# Antibody Fv replacements against a bacterial Fe-S cluster protector protein

Target, the Fe-S cluster protector protein: MAEVTCARCEKVGPALDHLPMAGARGTLVRSRICVPCWELWVEESKLLINHHGIEVADPQQRKRLYPIMAEFLKLPEL

Starting Fv, with heavy (H:) and light (L:) chains each numbered sequentially: VH: EVQLQQSGAELVKPGASVKLSCTASGFTSTYSEFHWVKQRPEQGLEWIGRISLSSRITKYDPKFQGKATITADTSSNSAYLQLSSLTSEDTAVYYCSRNEGLLYGGYWGQGTLVTVSA VL: DIQMTQSPSSLSASLGGKVTITCKASQDISVGLAWYQHKPGKGPRLLIHYTFFPAPGIPSRFSGSGSGRDYSFSISNLEPEDIATYYCLQSRSLVTFGGGTKLEIK

All structures and effects described here are computed predictions, and no binding was measured.

## H:Tyr31Lys

Is H:Tyr31Lys predicted to compromise recognition of the target?

Result: No, recognition is essentially unaffected. In CDR-H1, tyrosine rests against target Cys9 and Leu40, whereas lysine keeps only Leu40. H:Leu102 also loses its packing against target Trp41, Glu44 and Phe72, so the contacts do not explain the tie. The starting Fv remains the working design.

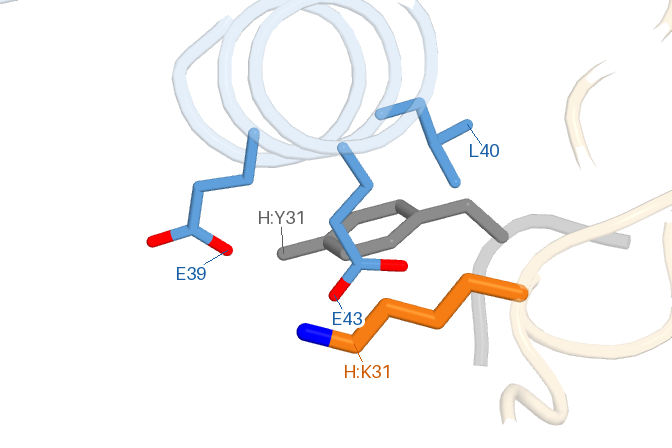
H:Tyr31Lys near target Glu39, Leu40 and Glu43, with the old binder laid onto the new pose (old side chain gray, new orange, target residues blue). Throughout, dashed lines are the polar contacts of just the one model drawn; the text counts only contacts that most of the models share.

## L:Tyr50Lys/L:Arg92Leu

Should we expect the L:Tyr50Lys/L:Arg92Leu mutant to bind worse than the working design?

Result: Yes, it should bind worse, and it has no reliable pose. The CDR-L2 tyrosine lay against target Ile68 and Glu71, while the CDR-L3 arginine hydrogen-bonded to the backbone of target Leu75. Losing either the ring or the hydrogen-bond donor could be responsible. Neither replacement is kept.

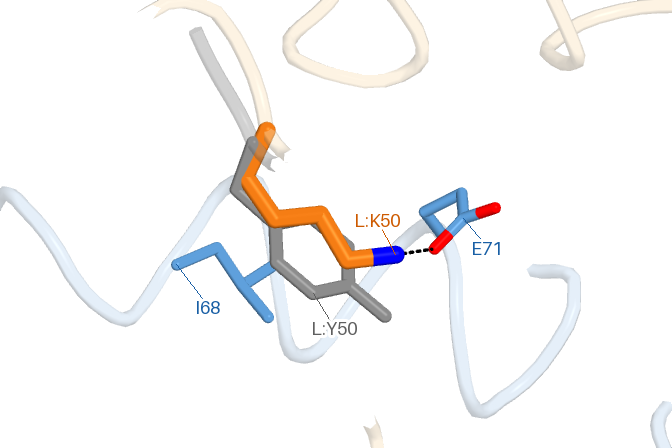
L:Tyr50Lys with target Ile68 and Glu71.

## L:Gly32Asn

Does L:Gly32Asn render the binder less effective in the model?

Result: Yes, less effective, so glycine stays. This CDR-L1 residue only grazes target Glu71. There may be little room for a side chain, but the mutant's placement is too uncertain to tell.

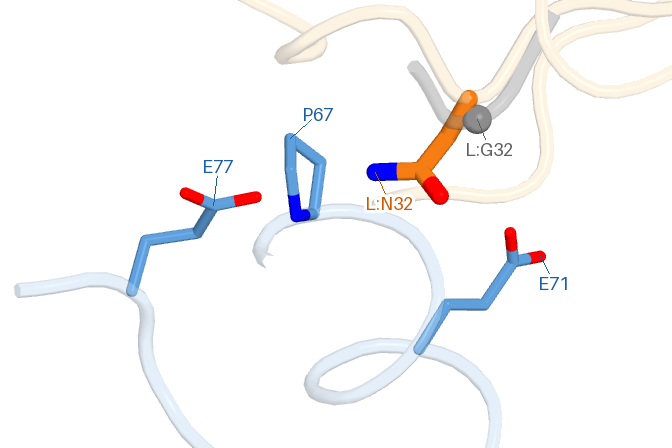
L:Gly32Asn with target Pro67, Glu71 and Glu77.

## H:Ser52Gly

Does H:Ser52Gly compromise predicted recognition?

Result: Yes, recognition suffers, and serine is retained. The CDR-H2 serine makes only glancing contact with target Glu10, yet without it no dependable pose emerges. Glycine may leave the loop too flexible.

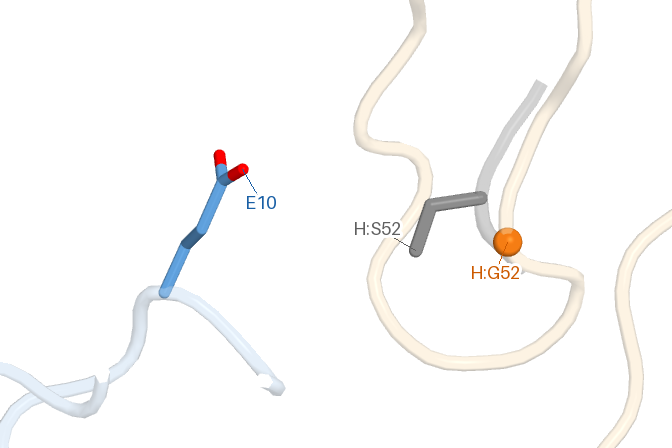
H:Ser52Gly beside target Glu10.

## H:Leu103Tyr

In choosing what to keep, should we expect weaker binding from H:Leu103Tyr?

Result: Yes, weaker than the working design, which stands. This CDR-H3 leucine sits against target Leu47 and His51. A longer, rigid ring with a polar tip may fit there poorly, though the mutant cannot be placed with confidence.

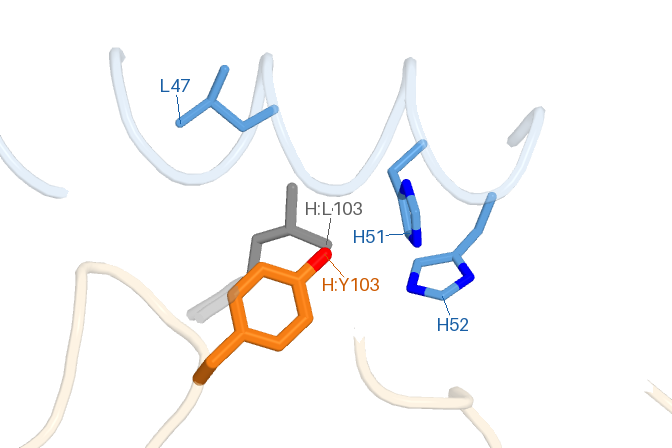
H:Leu103Tyr with target Leu47, His51 and His52.

## H:Gly105Leu

Is H:Gly105Leu predicted to make the binder less effective?

Result: No, far more effective, and this mutant becomes the working design. Neither residue at this CDR-H3 position touches the target consistently. Elsewhere, H:Lys59 gains a salt bridge to target Glu10, while H:Leu103 leaves target Leu47 and L:Arg92 loses its bond to the target Leu75 backbone. The benefit appears indirect: leucine may restrict the loop's flexibility and alter how the Fv sits.

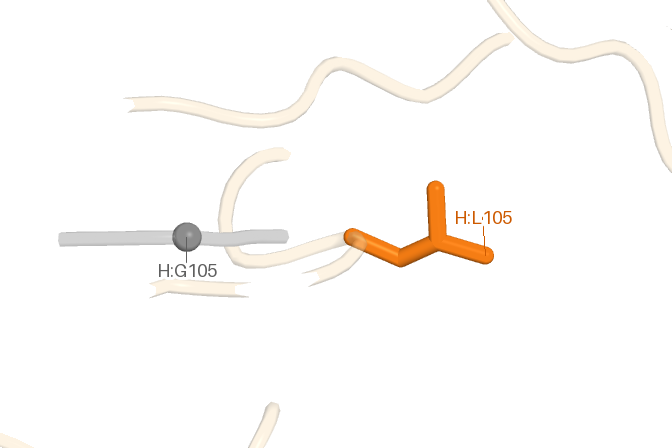
H:Gly105Leu, with the old binder laid onto the new pose and no target residue near enough to draw.

## H:Asn99Asp/H:Leu105Ala

Does H:Asn99Asp/H:Leu105Ala compromise recognition in the model?

Result: Yes, recognition is compromised, and the pair is discarded. Neither CDR-H3 position has a stable target contact before or after. The new negative charge or the loss of leucine's bulk could disturb the loop, but their effects cannot be separated.

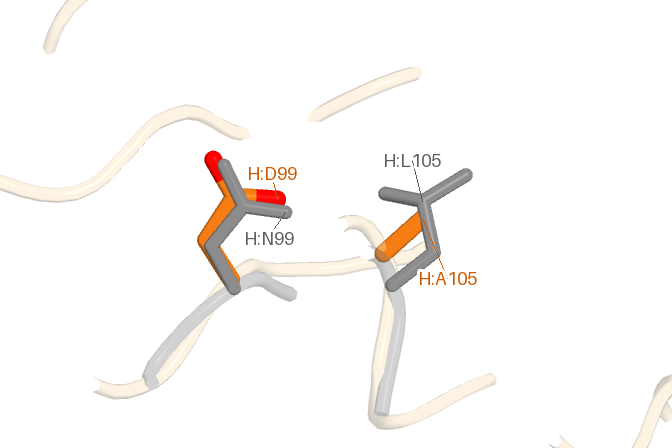
H:Asn99Asp/H:Leu105Ala, with no target residue close enough to show.

## L:Tyr50Trp

Should the L:Tyr50Trp mutant be expected to bind worse than the working design?

Result: Yes, far worse, so tyrosine stays. Tryptophan still meets target Ile68 and Glu71. However, H:Arg50 and H:Lys59 both lose their salt bridges to target Glu10, and H:Tyr31 parts from target Pro36. The larger ring plausibly shifts the Fv, preserving local contacts at the expense of distant ones.

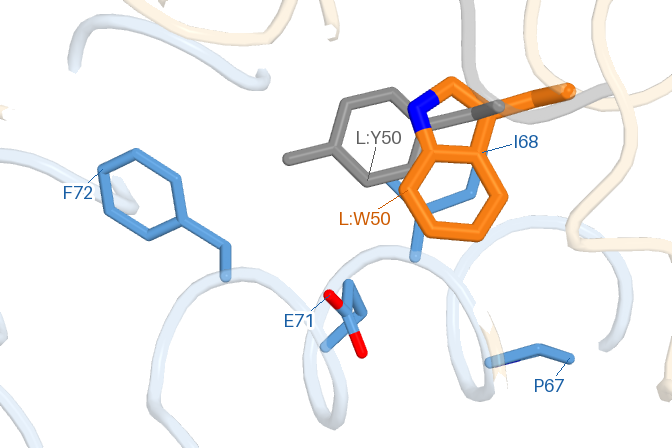
L:Tyr50Trp with target Pro67, Ile68, Glu71 and Phe72.

## L:Val31Thr

Does L:Val31Thr render the binder less effective, as modelled?

Result: Yes, much less effective, and valine is retained. In CDR-L1, valine nestles against target Pro67 and Ile68, whereas threonine just brushes Pro67. L:Ser30 loses its hydrogen bond to target Glu77, and H:Tyr31 trades target Pro36 for Leu40. H:Leu102 gains target Ile68, evidently without compensating. Threonine has nearly valine's shape, which suggests that its hydroxyl is unwelcome on this nonpolar patch.

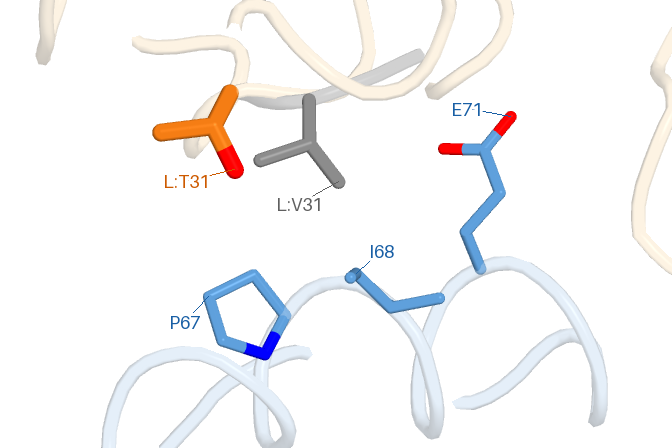
L:Val31Thr with target Pro67, Ile68 and Glu71.

## H:Leu102Arg/L:Tyr50Thr

Is H:Leu102Arg/L:Tyr50Thr predicted to compromise recognition?

Result: Yes, severely, with no credible pose, and both replacements are dropped. The CDR-H3 leucine lay among target Trp41, Glu44, Leu48 and Phe72, with its backbone hydrogen-bonded to Glu44. Arginine brings charge to this largely hydrophobic site, while threonine removes the ring covering target Ile68 and Glu71. Either could be costly.

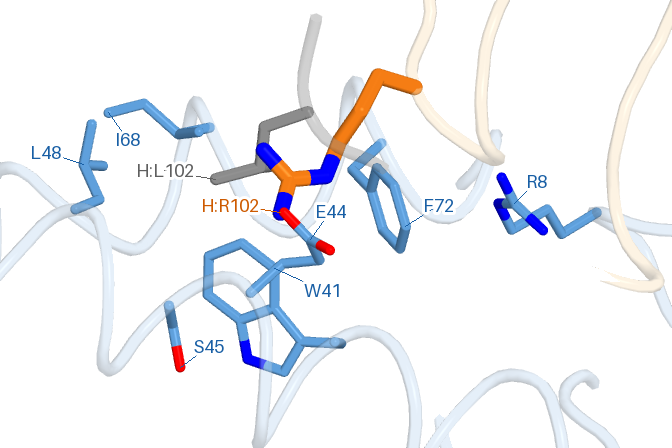
H:Leu102Arg, with the mutant laid onto the earlier design's pose, near target Arg8, Trp41, Glu44, Ser45, Leu48, Ile68 and Phe72.

## L:Tyr50Phe

Would we expect the L:Tyr50Phe mutant to bind worse than the working design?

Result: No, about the same, and the working design keeps tyrosine. Phenylalanine preserves the packing against target Ile68 and Glu71. The hydroxyl thus seems dispensable, and the tryptophan mutant suggests that ring size matters more.

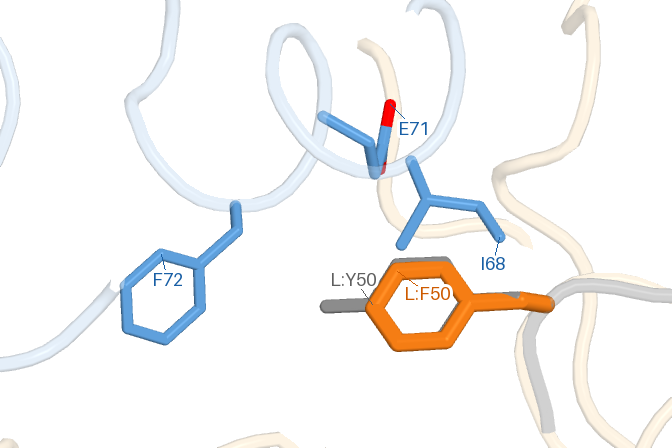
L:Tyr50Phe with target Ile68, Glu71 and Phe72.

## H:Ser54Ala

Does H:Ser54Ala leave the binder less effective in the prediction?

Result: No, more effective, and alanine joins the working design. The CDR-H2 serine hydrogen-bonded to the backbone of target Cys9 and touched Lys11. Alanine gives up the bond but packs against both residues. A methyl group may suit this spot better because, unlike a hydroxyl, it costs little to remove from water.

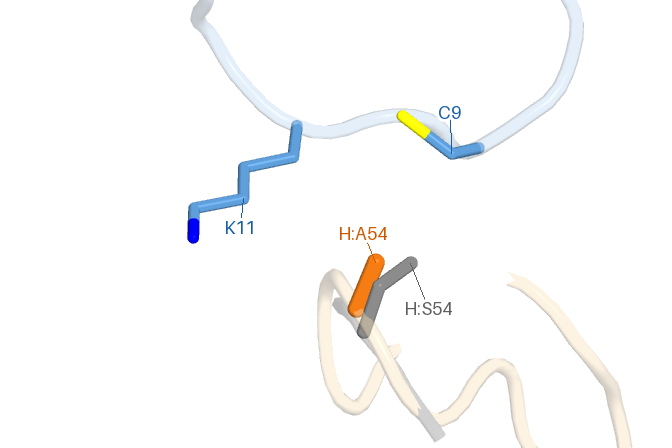
H:Ser54Ala with target Cys9 and Lys11.

## H:Ser52Gly

With H:Ala54 and H:Leu105 in place, does H:Ser52Gly compromise predicted recognition?

Result: Yes, recognition is compromised, and serine stays. By now it hydrogen-bonds to the backbone of target Cys9. Glycine makes no lasting contact, and H:Ala54 also slips off Cys9. Since glycine fared worse in both backgrounds, serine probably supports the loop's shape as well as supplying a bond.

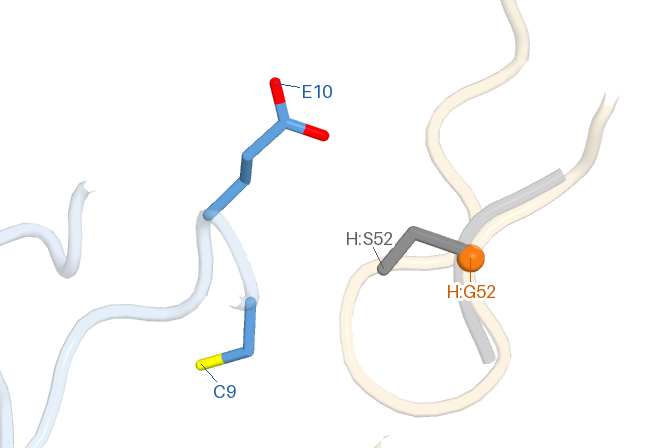
H:Ser52Gly with target Cys9 and Glu10.

## H:Ser32Asn/H:Phe34Glu

When deciding what to keep, should we expect H:Ser32Asn/H:Phe34Glu to bind worse?

Result: No, it should bind better, and both CDR-H1 replacements enter the working design. Serine had no regular target contact, whereas the longer asparagine hydrogen-bonds to target Arg8. Neither phenylalanine nor glutamate engages the target steadily. The new bond may help, but neither replacement can be credited alone.

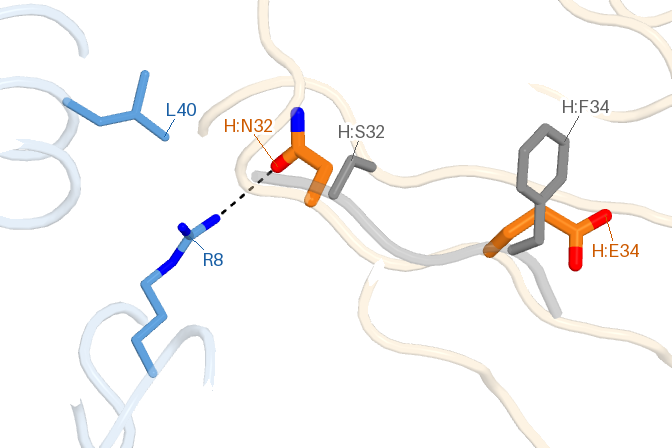
H:Ser32Asn/H:Phe34Glu with target Arg8 and Leu40.

## H:Gly101Ala

Is H:Gly101Ala expected to render the binder less effective?

Result: Yes, less effective, so glycine remains. In CDR-H3, glycine skims target Glu44 and Phe72. Alanine packs against Glu44, but neighboring H:Leu102 loses its backbone hydrogen bond to that residue. Even one methyl group may push the loop out of position.

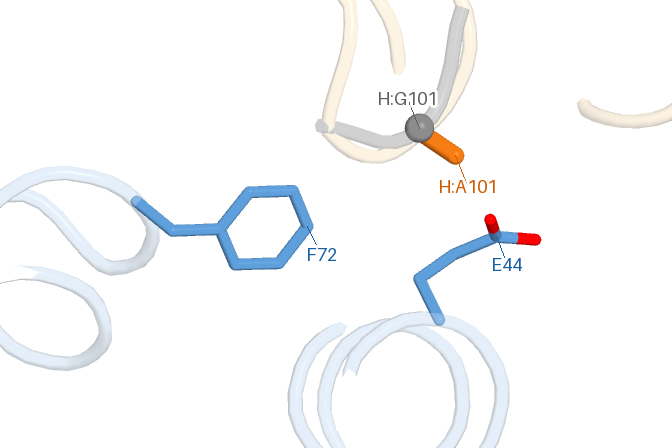
H:Gly101Ala with target Glu44 and Phe72.

## H:Ser52Tyr

Does H:Ser52Tyr compromise modelled recognition of the target?

Result: Yes, recognition is compromised, and serine is kept. Tyrosine exchanges serine's bond to the target Cys9 backbone for a hydrogen bond to Arg8 and packing against Arg8 and Cys9. Meanwhile, H:Ala54 loses both target Cys9 and Lys11. The ring seems to make its contacts by displacing the loop, so this position apparently prefers a small polar side chain.

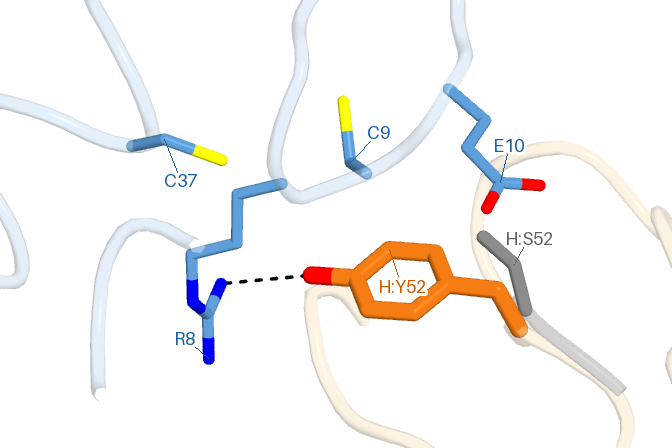
H:Ser52Tyr with target Arg8, Cys9, Glu10 and Cys37.

## What the predictions favor

The best design carries H:Ser32Asn/H:Phe34Glu/H:Ser54Ala/H:Gly105Leu and an unchanged light chain. It has a confidently modelled interface and is predicted to bind far better than the starting Fv.

Final sequence: VH: EVQLQQSGAELVKPGASVKLSCTASGFTSTYNEEHWVKQRPEQGLEWIGRISLASRITKYDPKFQGKATITADTSSNSAYLQLSSLTSEDTAVYYCSRNEGLLYLGYWGQGTLVTVSA VL: DIQMTQSPSSLSASLGGKVTITCKASQDISVGLAWYQHKPGKGPRLLIHYTFFPAPGIPSRFSGSGSGRDYSFSISNLEPEDIATYYCLQSRSLVTFGGGTKLEIK

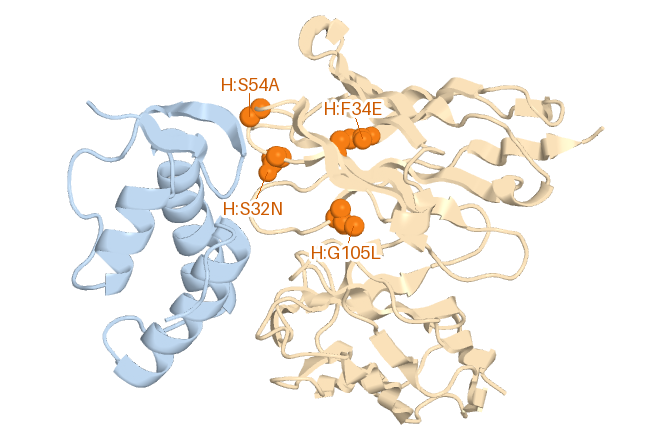
The whole final complex, with the target pale blue, the binder pale orange and side chains that differ from the start as orange spheres.

Around target Arg8 to Lys11, the predictions favor small side chains flanked by positive charge. H:Ser52 and H:Ser55 hydrogen-bond to the Cys9 backbone, H:Ala54 packs closely, and H:Arg50 and H:Lys59 pair with Glu10. H:Asn32 reaches target Arg8, although its benefit is seen only together with H:Glu34.

On the target's helices, they favor nonpolar side chains of fitting size: H:Leu102 among Trp41, Leu48 and Phe72, L:Val31 on Pro67 and Ile68, and tyrosine or phenylalanine at L:50 over Ile68 and Glu71. L:Phe53 also covers target Leu48, His52, Arg64 and Ile68. Nearby charges find partners, with L:Ser91 and L:Arg92 meeting target Glu71, L:Ser30 and L:Arg92 meeting Glu77, and H:Glu33 meeting Lys74, though none of these was tested alone.

Leucine at H:105 is strongly favored despite making no steady target contact. The predictions argue against added bulk at H:52, H:101, H:103, L:32 and L:50, against glycine at H:52, and against a hydroxyl at L:31. A new contact is best judged alongside whatever it displaces elsewhere.